# Side-chain swaps in a nanobody against 4a-hydroxytetrahydrobiopterin dehydratase

The starting design is a 119-residue nanobody whose CDR loops lie across a largely helical, acidic face of 4a-hydroxytetrahydrobiopterin dehydratase from Chloroflexota.

Target sequence: MSNPVDNWEIKDNRLYRKYEFSSFMDAINFINQVAEIADAMDHHPVIKNVYNTVEFELWSHDKNAITDSDYSLADSIEGLREEKNEF

Starting nanobody: QVQLQESGGGLVQSGGSLRLSCAASRNNNPLYYMGWYRQAPGNQRELVASILVLSAPDYVDSVKGRFTISRDIAENTVYLQMNSLNPEDTAVYYCKGRLRIRGKKLDYWGKGTQVTVSS

In silico complex, binder last:
């Protein structure tokens, strides 16, 4: 399986990632950070939040495939998570 | 291959203010981390302020209350408002941005802008 972004997997031709947080509000704050990046890229994920967990699915709807934009968004999401852990 | 360009440096009297700007290439993904560093002659480059998307900024103690970092995510731009400047703030100020590409963390630096505070 070719997956250029660590901790992301390919499921049903989509990039998939699940994160867990210490609280609901931490999960929501992270979603808002991702939303800002996604809007700036004009490329948006499927987001599922249940309490302290957040799942992302990335694919390019117009191309019915995973594209470079999906990998770039996954990279940014991982980068945000990594920096949060280091503070 | 992100390109960062600083502007807004110059000469200012002690007690004065300057506003620095740093623009990144708009055709790149938004930088999830941006910051300002400075280097005075004979010293190592030090962090001044940094900011993530929608996070409280970080500041070095010596500038807290005087400097404010902010950013415009859509324009891929970061700002540093510097108030109550003193001669110890004299340095070349560098913009830093961070991306992750194919799982690899990459840091990009601007060429720097000179800030000189006269006594």
């Amino acid at each position: 399986m070719s997956n250029p972004v660590d901790n992301w997997e390919i499921k049903d031709n989509r990039l998939y990632r699940k994160y867990e947080f210490s609280s609901f509000m931490d999960a929501i704050n992270f979603i808002n950070q991702v939303a800002e990046i996604a809007d700036a890229m004009d490329h948006h994920p499927v987001i599922k939040n249940v309490y302290n967990t957040v799942e992302f699915e990335l694919w390019s709807h117009d191309k019915n495939a995973i594209t470079d934009s999906d990998y770039s968004l996954a990279d940014s999401i991982e980068g945000l998570r990594e920096e949060k852990n280091e503070f | 291959q992100v390109q960062l360009q600083e502007s807004g440096g110059g000469l200012v009297q002690s007690g004065g203010s300057l506003r620095l700007s740093c623009a990144a290439s708009r055709n790149n993904n938004p930088l999830y981390y941006m910051g300002w560093y400075r280097q005075a002659p004979g010293n190592q480059r030090e962090l001044v302020a940094s900011i993530l998307v929608l996070s409280a900024p970080d500041y070095v103690d010596s500038v807290k209350g005087r400097f404010t970092i902010s950013r415009d995510i859509a324009e891929n731009t970061v700002y540093l408002q510097m108030n109550s400047l003193n001669p110890e703030d004299t340095a070349v100020y560098y913009c830093k941005g961070r991306l992750r590409i194919r799982g690899k963390k990459l840091d990009y630096w601007g060429k720097g802008t000179q800030v000189t505070v006269s006594s």

Numbering is sequential along each chain and follows no antibody scheme. The nanobody's CDR1 and CDR2 cover a greasy patch around target Ile37, Ala40, Met41 and Leu80, while its basic CDR3 forms salt bridges with target Asp68, Glu82 and Glu83. All structures and effects described here are model predictions, plausible but not checked by experiment. Each variant is compared with the baseline, meaning the best design so far.

## p.Pro30Ile

Pro30 in CDR1 rests against target Ile37, Ala40 and Met41. Isoleucine here is predicted to be neutral. It keeps Ile37 and Ala40 but loses Met41, so a different nonpolar shape seems to serve about equally well.

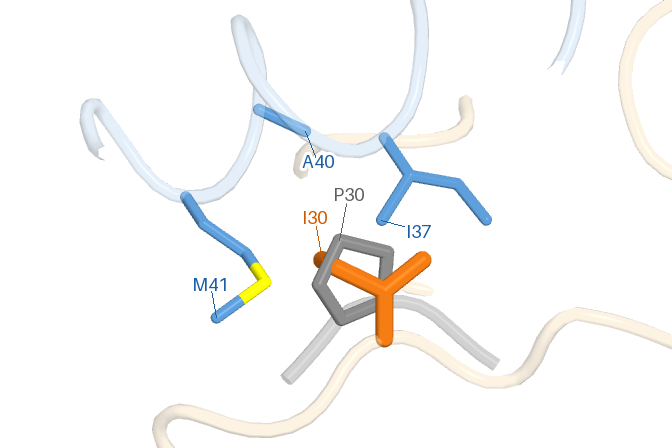
The p.Pro30Ile swap, old side chain in gray and new in orange, with target Ile37, Ala40 and Met41 in blue. Dashes in these pictures mark polar contacts in a single prediction; the discussion ignores those that don't recur across predictions.

## p.Tyr32Ile

CDR1's Tyr32 lies along target Gly79, Leu80 and Glu83. With isoleucine, the variant scores level with the baseline. The new side chain trades target Glu83 for Ser76, and binder Lys105 loses its salt bridge to target Glu82. Small gains elsewhere may offset the losses.

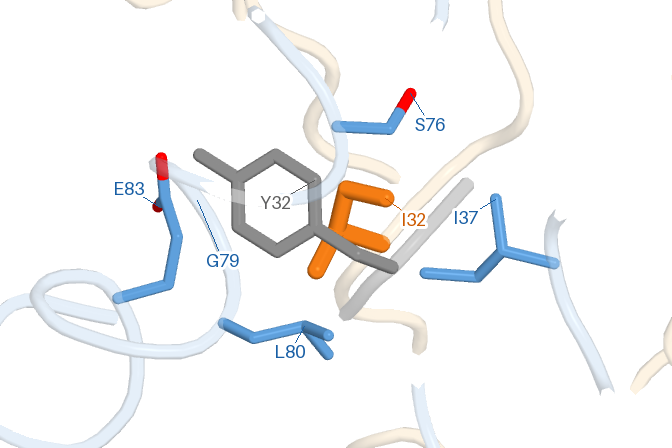
The p.Tyr32Ile swap beside target Ser76, Gly79, Leu80 and Glu83.

## p.Tyr33Arg

Tyr33, also in CDR1, has no consistent contact with the target. Swapping it for arginine makes the modelled interaction much stronger. Arg33 hydrogen-bonds to the backbone of target Glu82 and leans on Phe87, while binder Tyr32 gains its own hydrogen bond to Glu82. A long, cationic hydrogen-bond donor probably suits this acidic end of the target. This variant becomes the baseline.

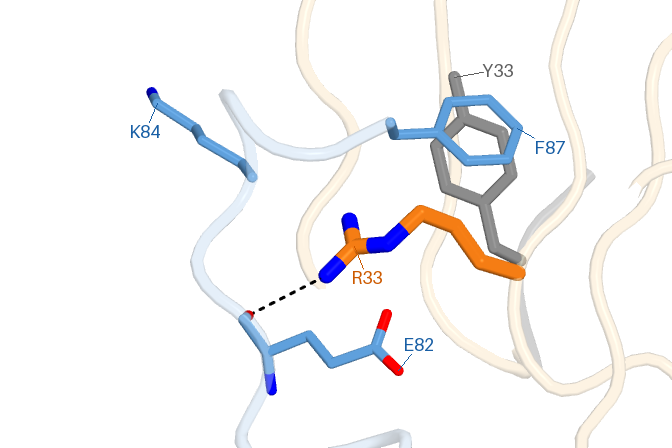
The p.Tyr33Arg swap with target Glu82, Lys84 and Phe87.

## p.Arg102Ile

Arg102 in CDR3 pairs with target Asp68, lies against Tyr71 and makes a backbone hydrogen bond to Asp75. The predicted effect of isoleucine is strongly negative. The backbone bond survives and Ile102 touches target Pro4, but the Asp68 and Tyr71 contacts vanish. A short hydrocarbon evidently cannot replace arginine's reach and charge.

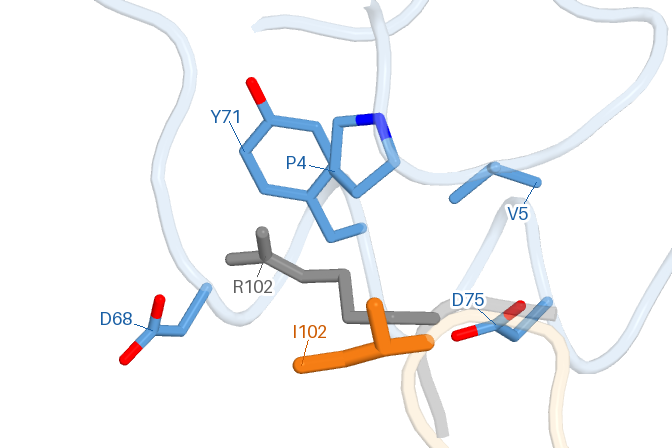
The p.Arg102Ile swap among target Pro4, Asp68, Tyr71 and Asp75.

## p.Arg33Phe

Phenylalanine replaces Arg33, which links to the target's Glu82 backbone and Phe87. The modelled interface deteriorates. Phe33 only grazes target Glu83, and binder Tyr32 gives up Glu82 to resume its original contacts. Like the starting tyrosine, this ring seems unable to support the arrangement around Glu82.

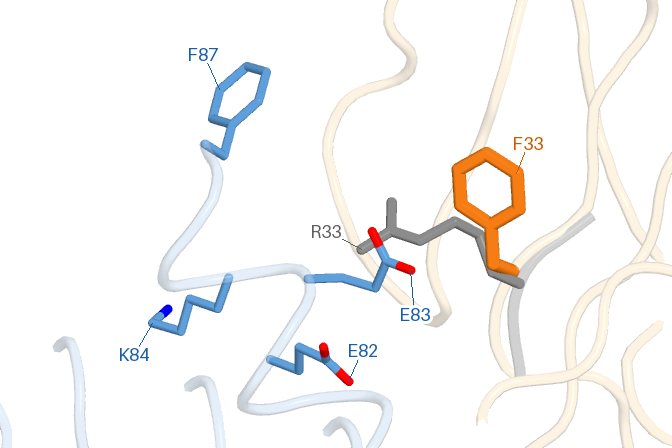
The p.Arg33Phe swap near target Glu82, Glu83 and Phe87.

## p.Leu52Asn

Leu52 in CDR2 sits against target Leu80. With asparagine, the modelled interaction is about as strong as before. Asn52 merely brushes target Gln33 and Leu80, but binder Val53 picks up Leu80, which may compensate.

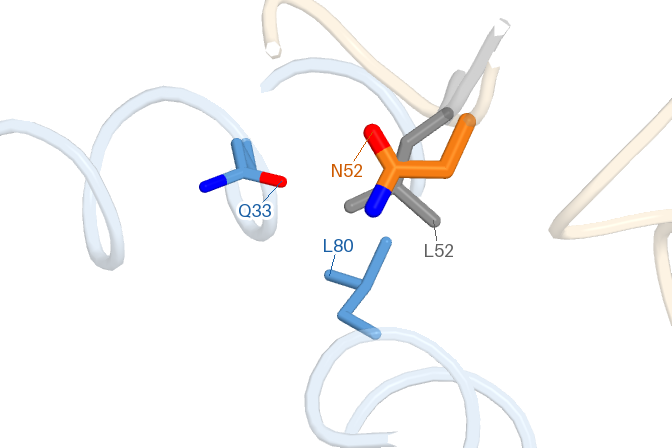
The p.Leu52Asn swap with target Gln33 and Leu80.

## p.Tyr32Thr

In the current baseline, Tyr32 covers target Gly79 and Glu82 and hydrogen-bonds to the latter. The threonine variant scores below it. Thr32 retains only Gly79, probably being too short to reach Glu82. Isoleucine was tolerated, but that was before binder Arg33 arrived and this hydrogen bond formed.

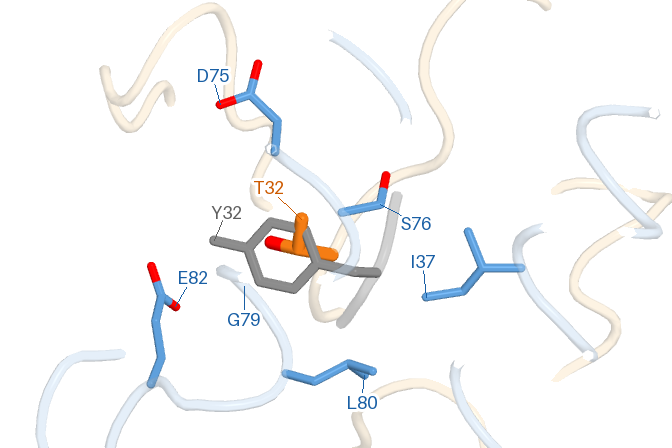
The p.Tyr32Thr swap near target Gly79, Leu80 and Glu82.

## p.Ile101Tyr

Ile101 in CDR3 makes only glancing contact with target Asp75. Tyrosine is predicted to be neutral. It engages Asp75 just as lightly, suggesting that this side chain contributes little to the interface.

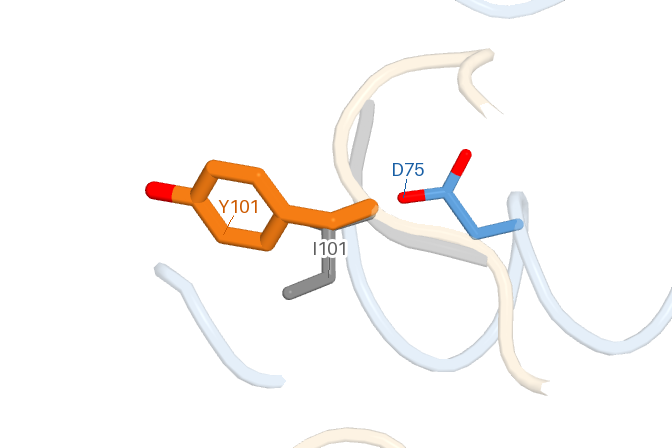
The p.Ile101Tyr swap next to target Asp75.

## p.Arg33Val

This variant puts valine in place of Arg33, the partner of target Phe87 and the Glu82 backbone. The modelled interaction gets weaker. Val33 still meets Phe87 but has no side-chain donor for Glu82, so nonpolar contact alone appears insufficient.

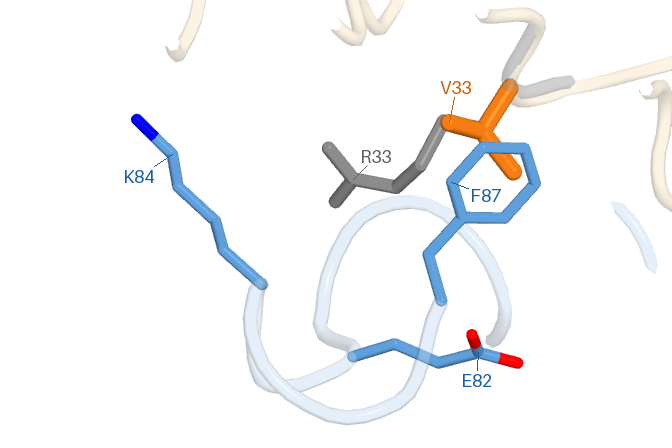
The p.Arg33Val swap with target Glu82, Lys84 and Phe87.

## p.Arg100His

CDR3's Arg100 forms salt bridges with target Asp6 and Glu82 and lies against Asp75. With histidine, the modelled interface deteriorates sharply. His100 hydrogen-bonds to the target's Asp75 backbone and touches Glu78 and Gly79, but the position's salt bridges are gone. Histidine is shorter and mostly uncharged, a likely handicap among these carboxylates.

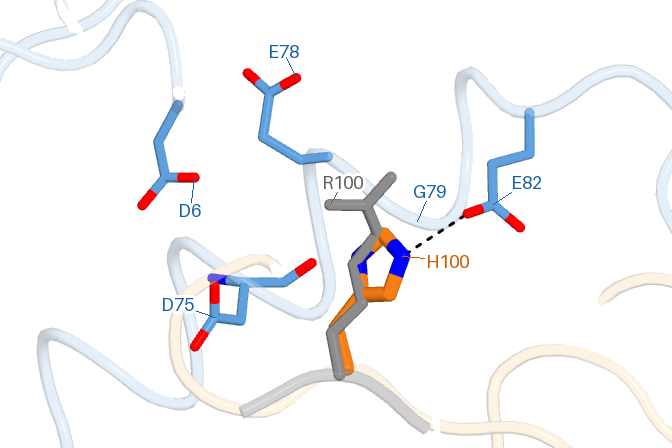
The p.Arg100His swap amid target Asp6, Asp75, Glu78, Gly79 and Glu82.

## p.Arg33Gly

Glycine removes the Arg33 side chain that spans the target's Glu82 backbone and Phe87. This variant scores far below the baseline. Gly33 hardly meets Phe87, binder Leu47 loses that ring too, and binder Arg100 loses its salt bridge to Glu82. The arginine may help hold the surrounding interface in place.

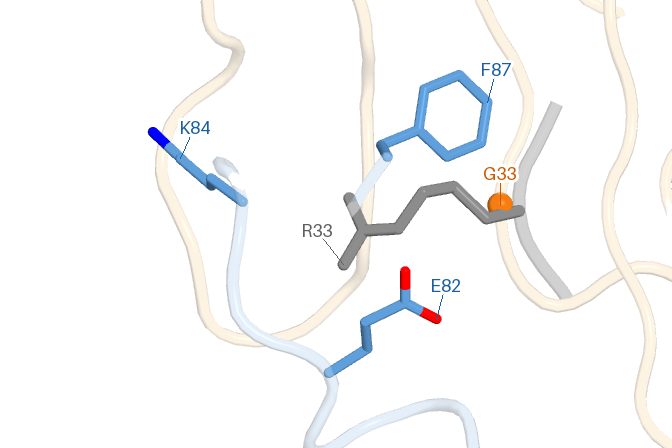
The p.Arg33Gly swap near target Glu82, Lys84 and Phe87.

## p.Gly35Ser

Gly35, at the end of CDR1, is just within reach of target Phe87. Serine is predicted to be deleterious. It finds no lasting partner, and binder Arg33, Tyr37 and Ser50 all lose contacts with Phe87. Glycine probably leaves room for that ring, which even a small side chain disturbs.

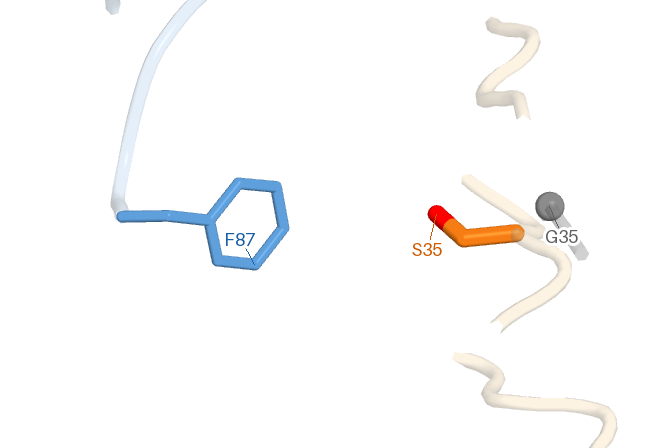
The p.Gly35Ser swap beside target Phe87.

## p.Gly35Phe

The same Gly35, skimming target Phe87, now becomes phenylalanine. The predicted effect is strongly negative. Phe35 meets target Glu86 instead, and Phe87 again loses contacts with binder Arg33, Tyr37 and Ser50, now touching binder Asp58. The extra bulk seems to push the target's tail out of its seat.

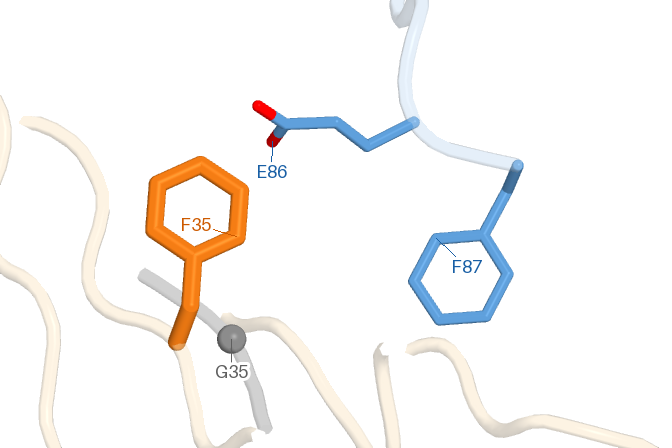
The p.Gly35Phe swap with target Glu86 and Phe87.

## p.Arg100Gly

Here Arg100, which bridges target Asp6 and Glu82 and touches Asp75, is cut back to glycine. The modelled interaction gets weaker. Gly100 scarcely reaches Asp75, and although binder Arg33 and Lys105 now pair with Glu82, nothing takes over Asp6. Lost charge pairing plausibly hurts both variants at this position, but the contacts do not clearly explain why histidine fares worse.

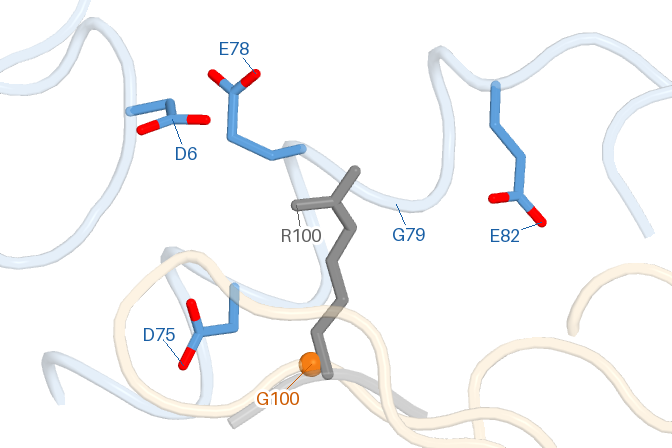
The p.Arg100Gly swap among target Asp6, Asp75 and Glu82.

## p.Arg33Lys

Lysine takes the place of Arg33, the contact for target Phe87 and the Glu82 backbone. The variant scores below the baseline. Lys33 keeps Phe87 but misses the hydrogen bond. Positive charge alone is apparently not enough, and the reach and geometry of arginine's guanidinium group probably matter.

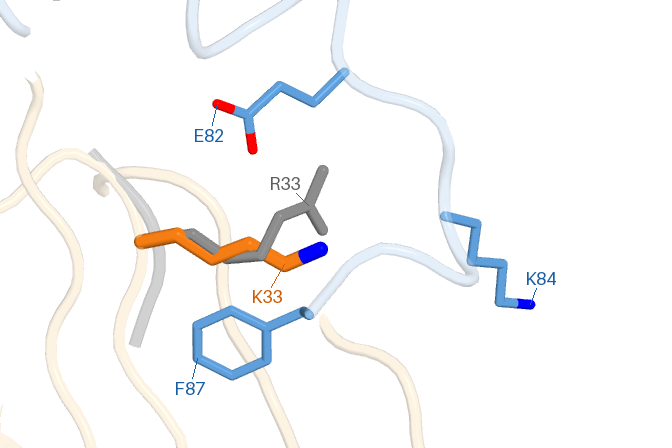
The p.Arg33Lys swap with target Glu82, Lys84 and Phe87.

## p.Arg98Tyr

Arg98 in CDR3 forms a salt bridge with target Glu82, hydrogen-bonds to the Glu86 backbone and flanks Phe87. Tyrosine is predicted to be highly deleterious. Tyr98 preserves the backbone bond and lies against Glu86 and Phe87, leaving the missing salt bridge as the likeliest cause.

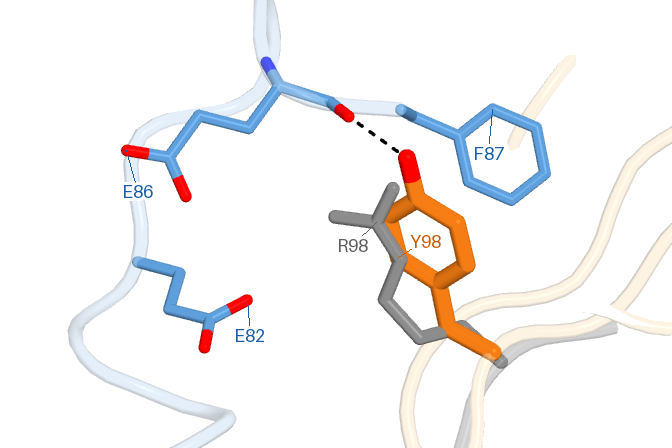
The p.Arg98Tyr swap near target Glu82, Glu86 and Phe87.

## p.Val53Ala

Val53 in CDR2 presses against target Glu36 and Ile37. With alanine, the modelled interface improves. Ala53 touches target Gln33 and Ile37, while binder Arg33 gains a salt bridge to target Glu82 and binder Arg100 loses one. A smaller side chain may let the nanobody settle more comfortably against the helix, though the mixed contact changes leave the cause uncertain. The swap is carried into the baseline.

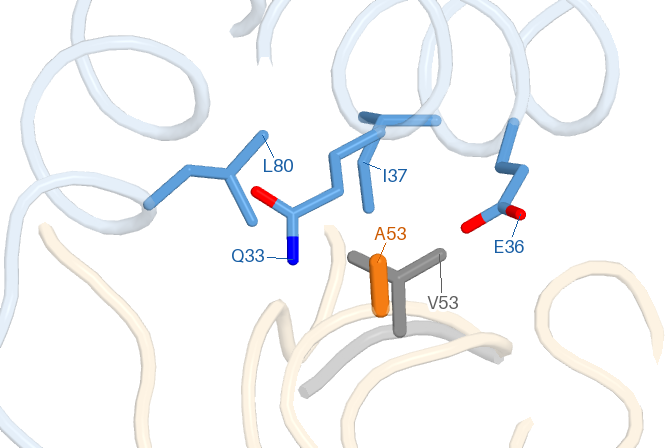
The p.Val53Ala swap beside target Gln33, Glu36, Ile37 and Leu80.

## p.Leu54Phe

CDR2's Leu54 rests on target Glu36 and makes a backbone hydrogen bond to it. The predicted effect of phenylalanine is positive. Phe54 keeps both contacts and extends over target Ile37 and Ala40, and binder Ser55 adds a backbone hydrogen bond to Glu36. Better coverage of this nonpolar patch probably outweighs the polar contacts that binder Arg33 loses, including its new salt bridge. This variant is the new baseline.

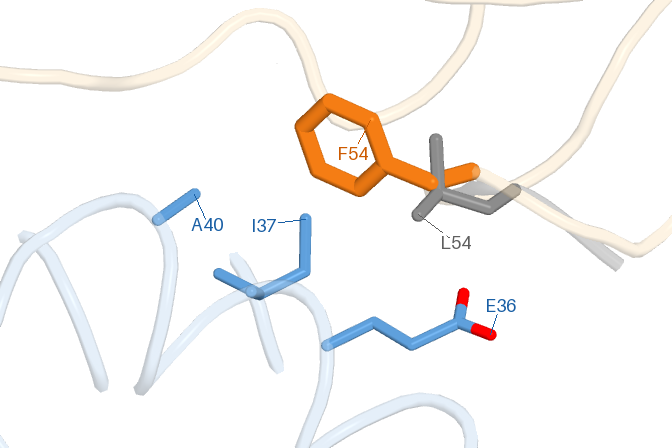
The p.Leu54Phe swap with target Glu36, Ile37 and Ala40.

## p.Leu52Arg

Leu52, still against target Leu80, is swapped for arginine. The variant scores about the same as the baseline. Arg52 keeps Leu80 and reaches target Gln33 but forms no salt bridge. Together with the asparagine result, this suggests a tolerant position.

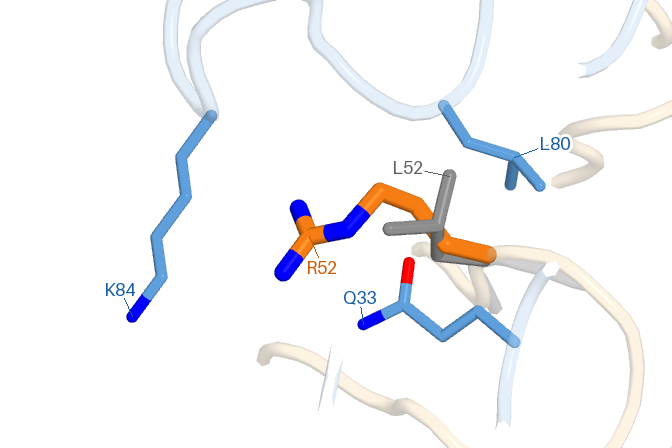
The p.Leu52Arg swap near target Gln33, Leu80 and Lys84.

## The resulting design

The best design combines p.Tyr33Arg, p.Val53Ala and p.Leu54Phe. It scores far above the starting nanobody, and its interface is predicted with confidence.

Final nanobody: QVQLQESGGGLVQSGGSLRLSCAASRNNNPLYRMGWYRQAPGNQRELVASILAFSAPDYVDSVKGRFTISRDIAENTVYLQMNSLNPEDTAVYYCKGRLRIRGKKLDYWGKGTQVTVSS

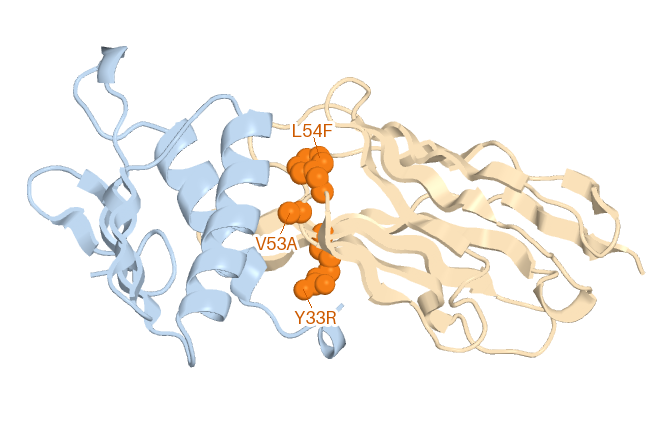
The final complex, with the target in pale blue, the binder in pale orange and the side chains that differ from the start as orange spheres.

## What this target wants from a binder

The predictions favor long, positively charged side chains along the target's acidic face. Binder Arg98 and Arg100 pair with target Glu82, and binder Arg102 with target Asp68. Every replacement tried at these positions weakens the modelled interaction, even when it makes other contacts. Binder position 33 favors arginine specifically, for its hydrogen bond to the target's Glu82 backbone along with contact to Phe87. Next to it, binder Tyr32 is preferred over a short threonine for reaching Glu82.

The target's terminal Phe87 appears to need room. In the final model it is cradled by binder Arg33, Tyr37, Leu47, Ser50, Lys96 and Arg98, and the predictions favor keeping glycine at binder position 35.

Against the target helix carrying Glu36, Ile37 and Ala40, they favor a small residue at binder position 53 followed by an aromatic ring at 54. Binder positions 30, 52 and 101 tolerate the swaps tried without a predicted gain. The changes to avoid, on these predictions, are removing the interface arginines, substituting lysine for binder Arg33, and crowding the space around target Phe87.